A strand at the surface of a protein poses a mixed chemical problem. Its backbone offers hydrogen bonds that water already satisfies, while the side chains around it may be nonpolar, polar or charged. A helical binder must cover the nonpolar groups and compensate the polar ones for the water it displaces. The site considered here, on a head decoration protein from Eubacteriales, combines strands with acidic loops and a short helical stretch.

Target sequence: MKVEKGKLIKESLNILASEKFTAFTYTVPASKGEMVEGRKIVKAGTILPENDATAKGVLLDDVDVTNGDNLGALIEQGFILKDRLPIAPATEAITALKQITFK

Starting design, a 92-residue minibinder: RRRLLRFLRRTERQLRAMLHDLRRARRRGDRRELRRLIPFFRQVLRNMERESREDADEFMRRFRAASRNGERFTFRMLEELIRELFRFIRRQ

Predicted starting complex, target first:
């Protein structure tokens, strides 16, 4: 029998280099969503509100916004694997996100 | 089956973020932030209802009871609801 909890922990790291992070609640706008198999999804790793100097954090998990704006969590502190982000972080966003190390 | 596990993981992380924000708001007496977090928690429960109504029923009932207090919905009341749901999810 496989160890489901151990496997789940590894899968949950996705864009994170480690489990050490801090996140805060954020209303994810439906306008940032992309159609994926009939659902409107804002992908984990999306920099919000914008990929620029106004950046406040990096979306922790995919958020389904098919029915409108929906709740999510933005990473504000931690270690992020930039190669796993859907869009590369802009220099201005990296500068704004002072508590995140992009690896 | 993996869809459920991904949903539970996502929900757990959302609850952690809410606890972080709520505790900070409590230290500052920031009731505006408390009022913002209440509908966030309601949305978590509605998402849970879509996945498992049986699991969500007790938490939704308690949330509705707390919500009838209006402006008297306290930091403690919301924190207790969040922590109990967090523990429930971690046991799955």
């Amino acid at each position: 029998m496989k160890v489901e909890k151990g496997k789940l922990i590894k899968e949950s790291l996705n864009i994170l280099a480690s489990e050490k992070f801090t996140a805060f609640t954020y209303t994810v706008p439906a306008s940032k969503g992309e159609m994926v198999e009939g659902r409107k999804i804002v992908k984990a790793g999306t920099i919000l509100p914008e990929n620029d100097a106004t950046a406040k954090g990096v979306l922790l998990d995919d958020v389904d916004v098919t029915n409108g704006d929906n709740l999510g969590a933005l990473i504000e502190q931690g270690f992020i694997l930039k190669d796993r982000l859907p869009i590369a972080p802009a220099t201005e966003a990296i500068t704004a996100l002072k508590q995140i190390t992009f690896k | 089956r993996r869809r459920l596990l991904r949903f539970l993981r996502r929900t757990e992380r959302q609850l952690r973020a809410m606890l972080h924000d709520l505790r900070r708001a409590r230290r500052r007496g920031d009731r505006r932030e408390l009022r913002r977090l209440i509908p966030f928690f309601r949305q978590v429960l509605r998402n849970m209802e879509r996945e498992s109504r049986e699991d969500a029923d007790e938490f939704m009932r308690r949330f509705r009871a707390a919500s009838r207090n209006g402006e008297r919905f306290t930091f403690r009341m919301l924190e207790e609801l969040i922590r109990e749901l967090f523990r429930f999810i971690r046991r799955q």

The binder faces the site mainly with its first two helices. All structures, and all judgments of whether binding rises, falls or holds, are computed rather than measured. Each trial modifies the best design so far, called the incumbent, and is compared with it.

## Trial 1: R13H

R13H in the first helix likely makes a better binder than the starting design. Arg13 forms a salt bridge with the target's Asp61, hydrogen-bonds to the backbone of Ser12, and lies against both residues and Leu60. His13 gives up Ser12 and the salt bridge, but stays against Leu60 and Asp61 and hydrogen-bonds to the latter. A compact ring may serve this spot with less loss of freedom than a long, flexible chain. The variant becomes the incumbent.

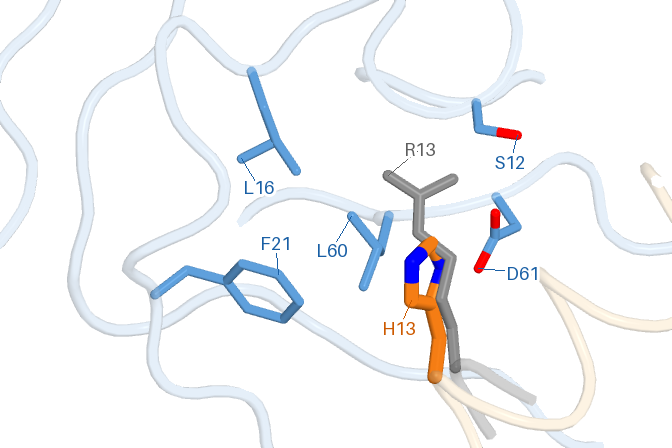
R13H near the target's Ser12, Leu60 and Asp61, with the old side chain gray, the new one orange and target residues blue. Dashes in these pictures mark polar contacts in a single prediction; only those that persist from model to model count as bonds in the text.

## Trial 2: M18T and H20L

Modeled together, M18T and H20L appear to impair binding severely. In the incumbent's first helix, Met18 rests on the target's Thr25, while His20 meets Thr22 and Phe24 and hydrogen-bonds to Glu76. Leucine cannot make that bond, and threonine is shorter and less suited to a helix than methionine. Either could matter, but the variant has no reliable pose to inspect.

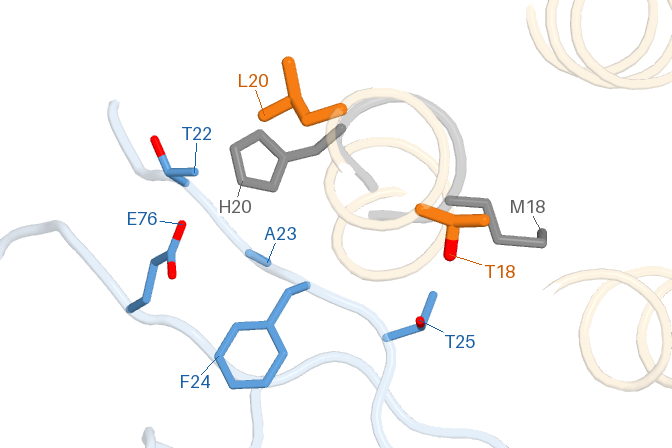
H20L and M18T, overlaid on the earlier pose, near the target's Thr22, Phe24, Thr25 and Glu76.

## Trial 3: R6W and R9Y

The variant with R6W and R9Y is predicted to bind worse than the incumbent. Trp6 reaches the target's Leu8, where Arg6 has no lasting contact. Tyr9 still touches Ser12, but trades arginine's hydrogen bond there for contact with the target's Ile9 and a bond to its backbone. These added contacts do not explain the decline, although the pair also removes two positive charges from the first helix.

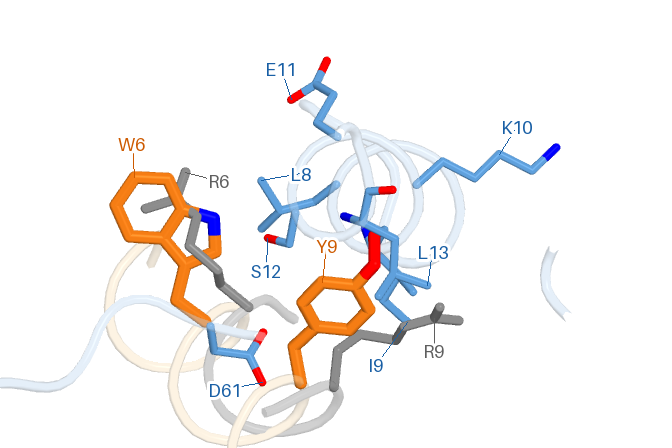
R9Y and R6W near the target's Leu8, Ile9, Glu11 and Ser12.

## Trial 4: L5F and F40L

The model estimates that L5F with F40L leaves binding about the same. Phe5 settles against the target's Leu8, which Leu5 only grazes. On the second helix, Leu40 covers Thr25 and Leu71 as Phe40 does, suggesting that an aromatic ring is not essential. The binder's Arg36 gains a bond to the Thr25 backbone, while its Arg16 loses Phe21 and its Ala17 loses Thr25. Gains and losses may cancel, and the incumbent stays.

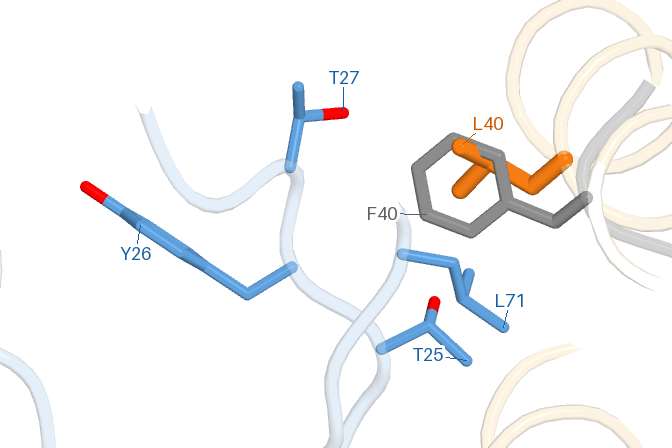
F40L beside the target's Thr25, Tyr26 and Leu71.

## Trial 5: M18Q and F40Y

Introducing M18Q and F40Y lowers predicted affinity sharply. The binder's Met18 and Phe40 both lie on the target's Thr25, and Phe40 also covers Leu71. Each substitution adds a polar group to this nonpolar packing, where it might lose water without finding a partner. With no dependable pose for the variant, that remains an inference.

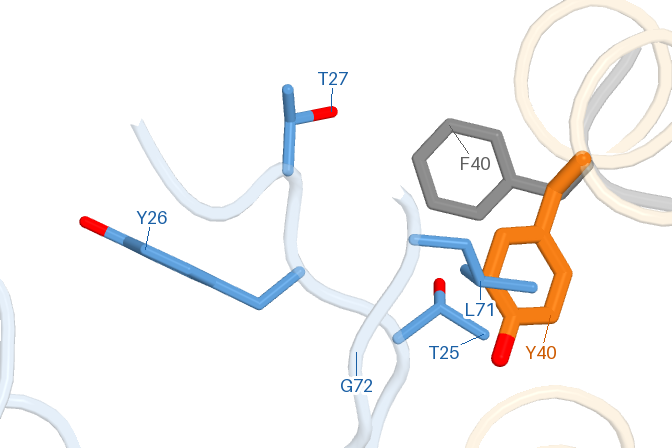
F40Y, overlaid on the earlier pose, near the target's Thr25 and Leu71.

## Trial 6: R6L and L37M

R6L with L37M likely gives a poorer binder than the incumbent. Neither arginine nor leucine at binder position 6 holds a contact. On the second helix, Leu37 touches the target's Thr25 and Met37 does not; the binder's Gln14 also loses Leu71. Thinner packing is a plausible cause, though the loss of Arg6, shared with trial 3, may contribute.

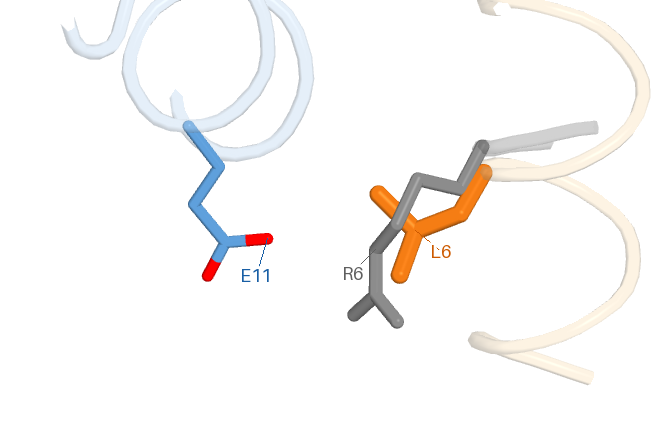
R6L with the target's Glu11.

## Trial 7: Q14L and G70P

When Q14L and G70P are modeled, they appear to enhance binding. Gln14, on the first helix, touches the target's Leu71. Leu14 extends that contact to Gly72, and the binder's Gln43 now meets Leu71 too. Hydrocarbon should suit this nonpolar surface better than an amide does. Binder position 70 lies in a loop away from the target, but proline could help by stiffening it, so the credit cannot be divided. Both substitutions pass into the new incumbent.

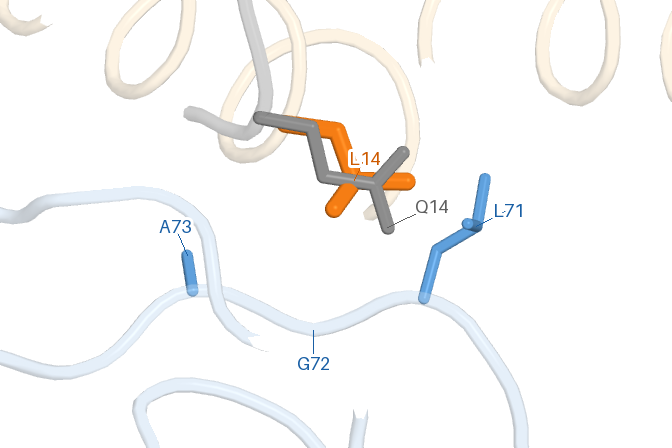
Q14L beside the target's Leu71, Gly72 and Ala73.

## Trial 8: R90K

Set against the incumbent, the R90K variant is judged about equivalent in predicted binding. Neither side chain holds a contact with the target from this position in the fourth helix, and the positive charge is conserved. Arg90 is retained.

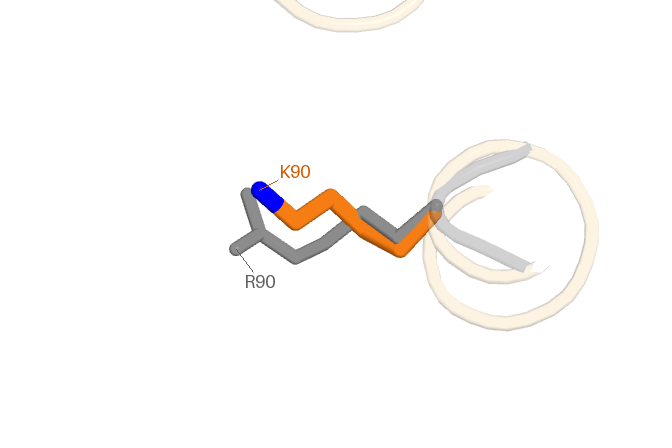
R90K, with the old binder overlaid on the new pose and no target residue close enough to draw.

## Trial 9: R16L and E49V

By the model's estimate, R16L with E49V diminishes binding. The binder's Arg16 lies along the target's Phe21 and hydrogen-bonds to its backbone, whereas Leu16 does neither. Position 49 makes no steady contact before or after. The lost bond may matter, but valine could also weaken the second helix.

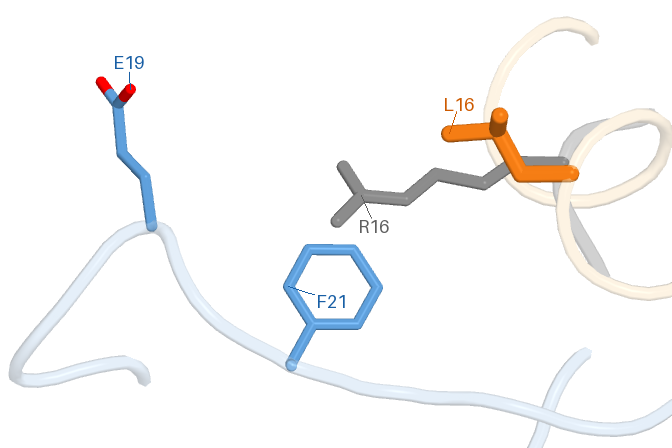
R16L near the target's Glu19 and Phe21.

## Trial 10: L5Q and F40M

The effect of L5Q and F40M is to lower computed affinity. Gln5 loses the faint contact of Leu5 with the target's Val3. Met40 keeps Leu71 but, unlike Phe40, misses Thr25. The binder's Arg16 also leaves Phe21, and its Ala17 leaves Thr25. Comparison with trial 4 suggests that position 40 does best when it spans both Thr25 and Leu71.

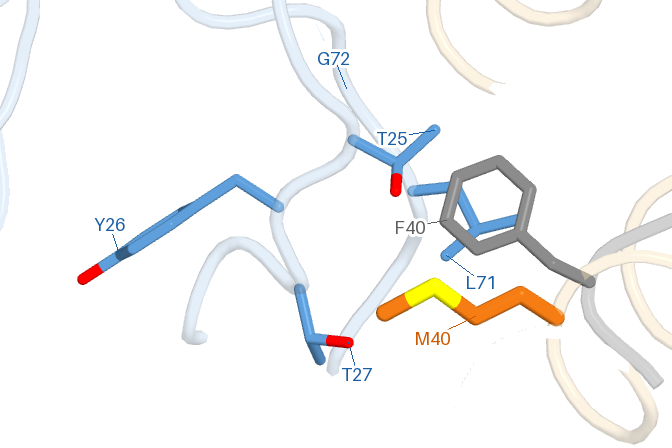
F40M near the target's Thr25 and Leu71.

## Trial 11: H13T and F40L

H13T with F40L likely yields a far poorer binder than the incumbent. Thr13 keeps the target's Leu60 but loses histidine's contact and hydrogen bond with Asp61, and Leu40 holds Leu71 without Thr25. The pose shifts, the binder's Arg16 loses its bond to Phe21, and its His20 leaves Phe24. Since F40L is tolerated in trial 4, suspicion falls on the short threonine, although the backgrounds differ.

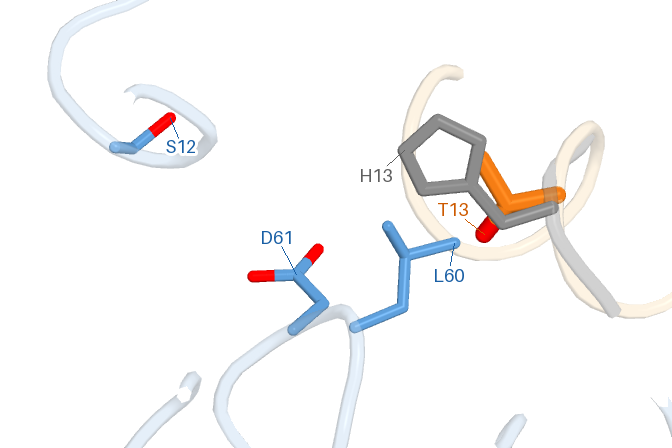
H13T near the target's Ser12, Leu60 and Asp61.

## Trial 12: R9F and A17R

The modeled pair R9F and A17R appears to impair binding greatly. The binder's Arg9 lies against the target's Glu11 and Ser12 and bonds to the Glu11 backbone, which a phenylalanine side chain cannot do. Its Ala17 fits against the strand at Ala23, Phe24 and Thr25, probably leaving little room for arginine. No trustworthy pose emerges to confirm either explanation.

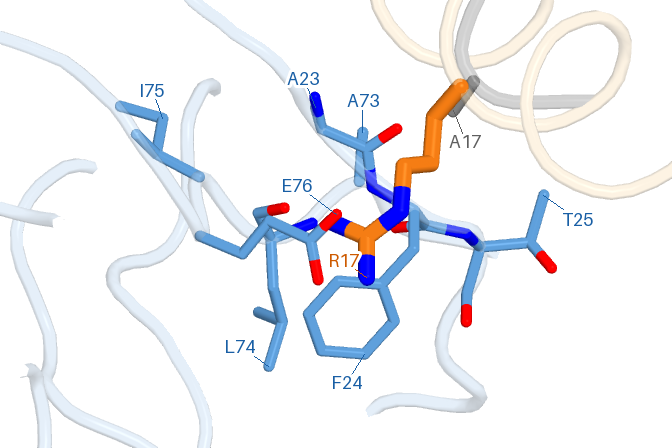
A17R, overlaid on the earlier pose, near the target's Ala23, Phe24 and Thr25.

## Trial 13: E12L and Q92I

The variant carrying E12L and Q92I is predicted to bind about as well as the incumbent. Binder position 12 has no lasting contact in either form. The terminal Gln92 brushes the target's Met1, Lys2 and Val3, and Ile92 brushes only Met1 and Val3. The added hydrocarbon seems to find little to cover, and the incumbent stands.

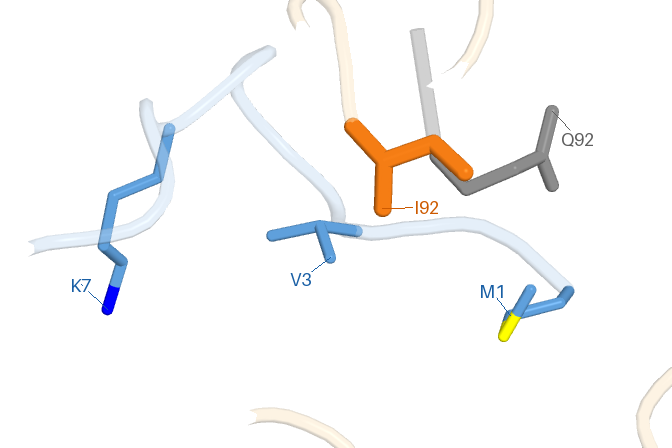
Q92I near the target's Met1, Val3 and Lys7.

## Trial 14: L14M

The model estimates that L14M weakens binding. Met14 touches the target's Leu71 and Gly72 just as Leu14 does. The binder even gains contacts, from its Leu4 and Leu8 to the target's Val3 and from its Phe7 to Met1. Contacts therefore do not explain the result. Branched leucine may fit more snugly, or pay less for being immobilized, than flexible methionine.

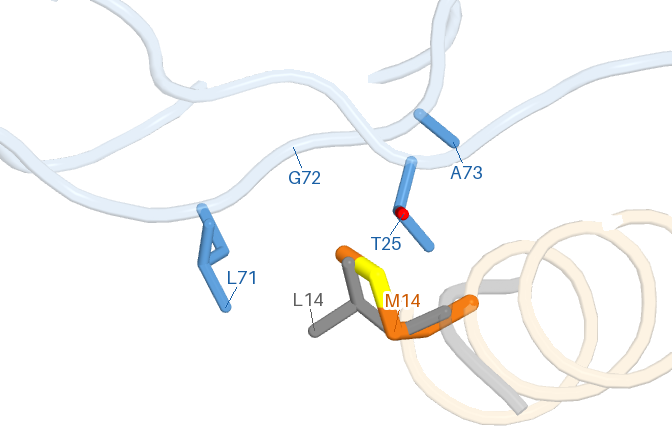
L14M beside the target's Leu71, Gly72 and Ala73.

## Trial 15: D21E

D21E lowers the binder's predicted affinity. Like Asp21 in the first helix, Glu21 rests on the target's Phe24 and Thr25 and hydrogen-bonds to both the backbone and side chain of Thr25. However, the binder's Ala17 loses Thr25 and its His20 loses Phe24. The extra methylene may preserve the bonds at the price of holding the helix slightly off the strand.

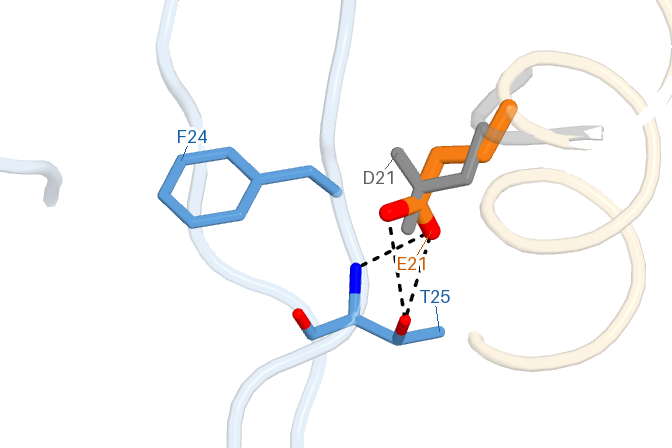
D21E beside the target's Phe24 and Thr25.

## Trial 16: V44L

With V44L, the binder is likely on par with the incumbent, which is kept. Valine and leucine alike only skim the target's Leu71 from the second helix. The binder's Arg16 loses its hold on Phe21 without evident cost, a reason for caution in blaming that loss in earlier trials.

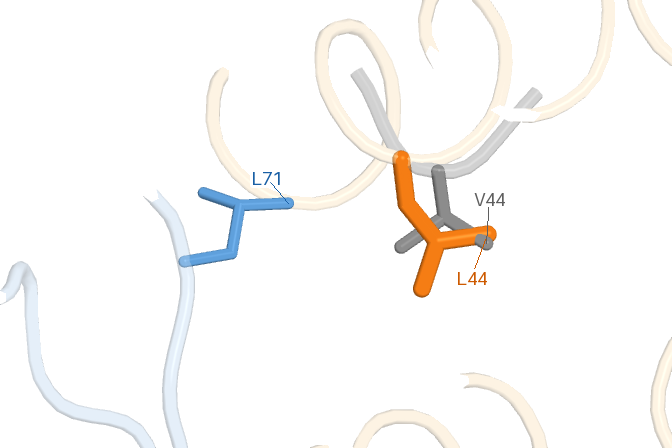
V44L near the target's Leu71.

## Trial 17: R9H and A17G

In the model, R9H and A17G together appear to impair binding drastically, and no convincing pose remains. Histidine may fall short of the target's Glu11 backbone, which the binder's Arg9 reaches. Glycine removes the methyl group facing Ala23, Phe24 and Thr25, and also tends to destabilize helices. Together with trial 12, this suggests a narrow size requirement at position 17, but both trials also replace Arg9.

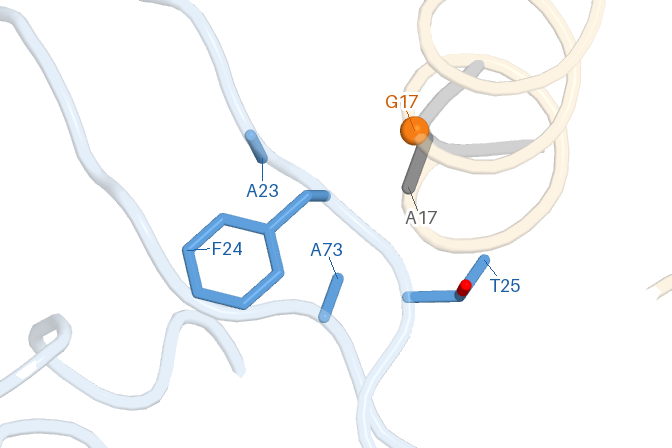
A17G, overlaid on the earlier pose, near the target's Ala23, Phe24 and Thr25.

## Trial 18: R10Q and F41M

Compared with the incumbent, the variant with R10Q and F41M is judged a weaker binder in the computation. Arg10 only grazes the target's Asp61 and Asp62. Gln10 sits more firmly on Asp61 but brings no positive charge to that acidic loop. Position 41, on the second helix, has no steady target contact either way. The pose shifts, perhaps through lost attraction or altered packing within the binder.

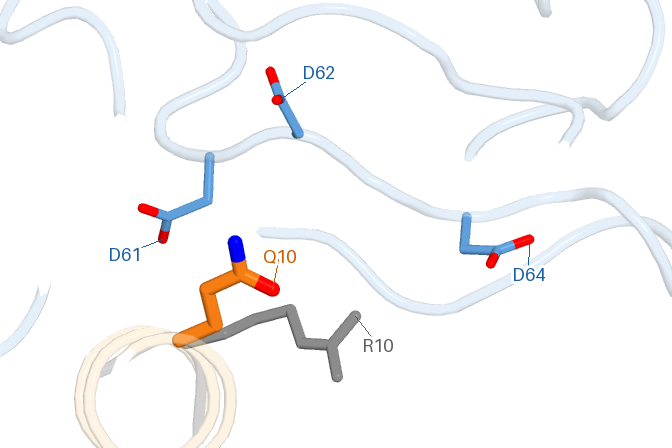
R10Q near the target's Asp61, Asp62 and Asp64.

## Trial 19: D21F and N47K

The model estimates that D21F with N47K greatly diminishes binding, and it finds no reliable pose. Phenylalanine cannot reproduce the hydrogen bonds from the binder's Asp21 to the target's Thr25, and its ring may crowd the strand. Asn47, on the second helix, scarcely reaches the target's Leu71. Position 21 is thus the likelier cause, though lysine may contribute.

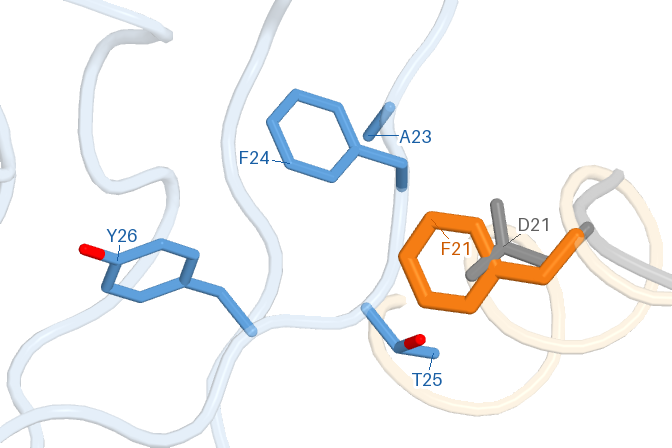
D21F, overlaid on the earlier pose, near the target's Phe24, Thr25 and Tyr26.

## What the target asks of a binder

The best design carries R13H, Q14L and G70P. It is predicted to bind far better than the starting design, with a confidently modeled interface.

Final design: RRRLLRFLRRTEHLLRAMLHDLRRARRRGDRRELRRLIPFFRQVLRNMERESREDADEFMRRFRAASRNPERFTFRMLEELIRELFRFIRRQ

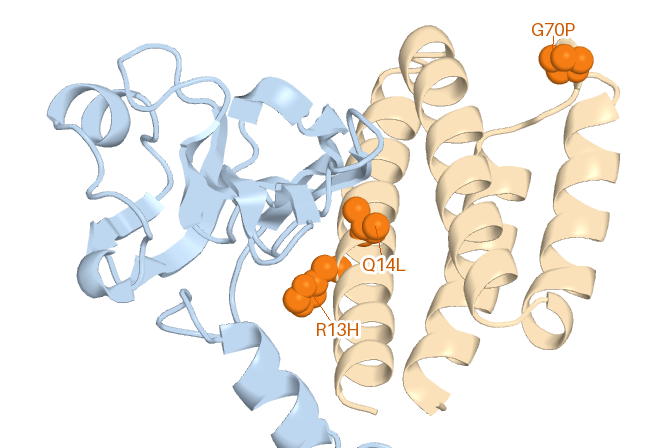
The final complex, with the target pale blue, the binder pale orange and side chains that differ from the start as orange spheres.

The predictions favor a first helix set close against the target's strand around Thr25. Two preferences there rest on single substitutions: aspartate at binder position 21, bonding to Thr25, does better than glutamate, and leucine at 14, covering Leu71 and Gly72, does better than methionine. A third single substitution favors histidine over arginine at 13, beside the target's Leu60 and Asp61.

Paired substitutions give less certain support for a small alanine at binder position 17 and nonpolar side chains around the target's Thr25 and Leu71: Met18, Leu37 and Phe40, with leucine sometimes tolerated at 40. At the margins, the modeled interface uses hydrogen-bond donors, with the binder's Arg9 reaching the Glu11 backbone, Arg16 the Phe21 backbone and His20 Glu76. Its Arg24 forms a salt bridge with Glu76, Arg36 bonds to Thr25 and Gln43 touches Leu71, though none of these three is varied.

The predictions counsel against enlarging positions 17 and 21, placing glycine at 17, adding polar groups at 18 and 40, or stripping arginines from the first helix indiscriminately. Extra contacts on the periphery bring no predicted benefit here, and fit at the center seems to count for more.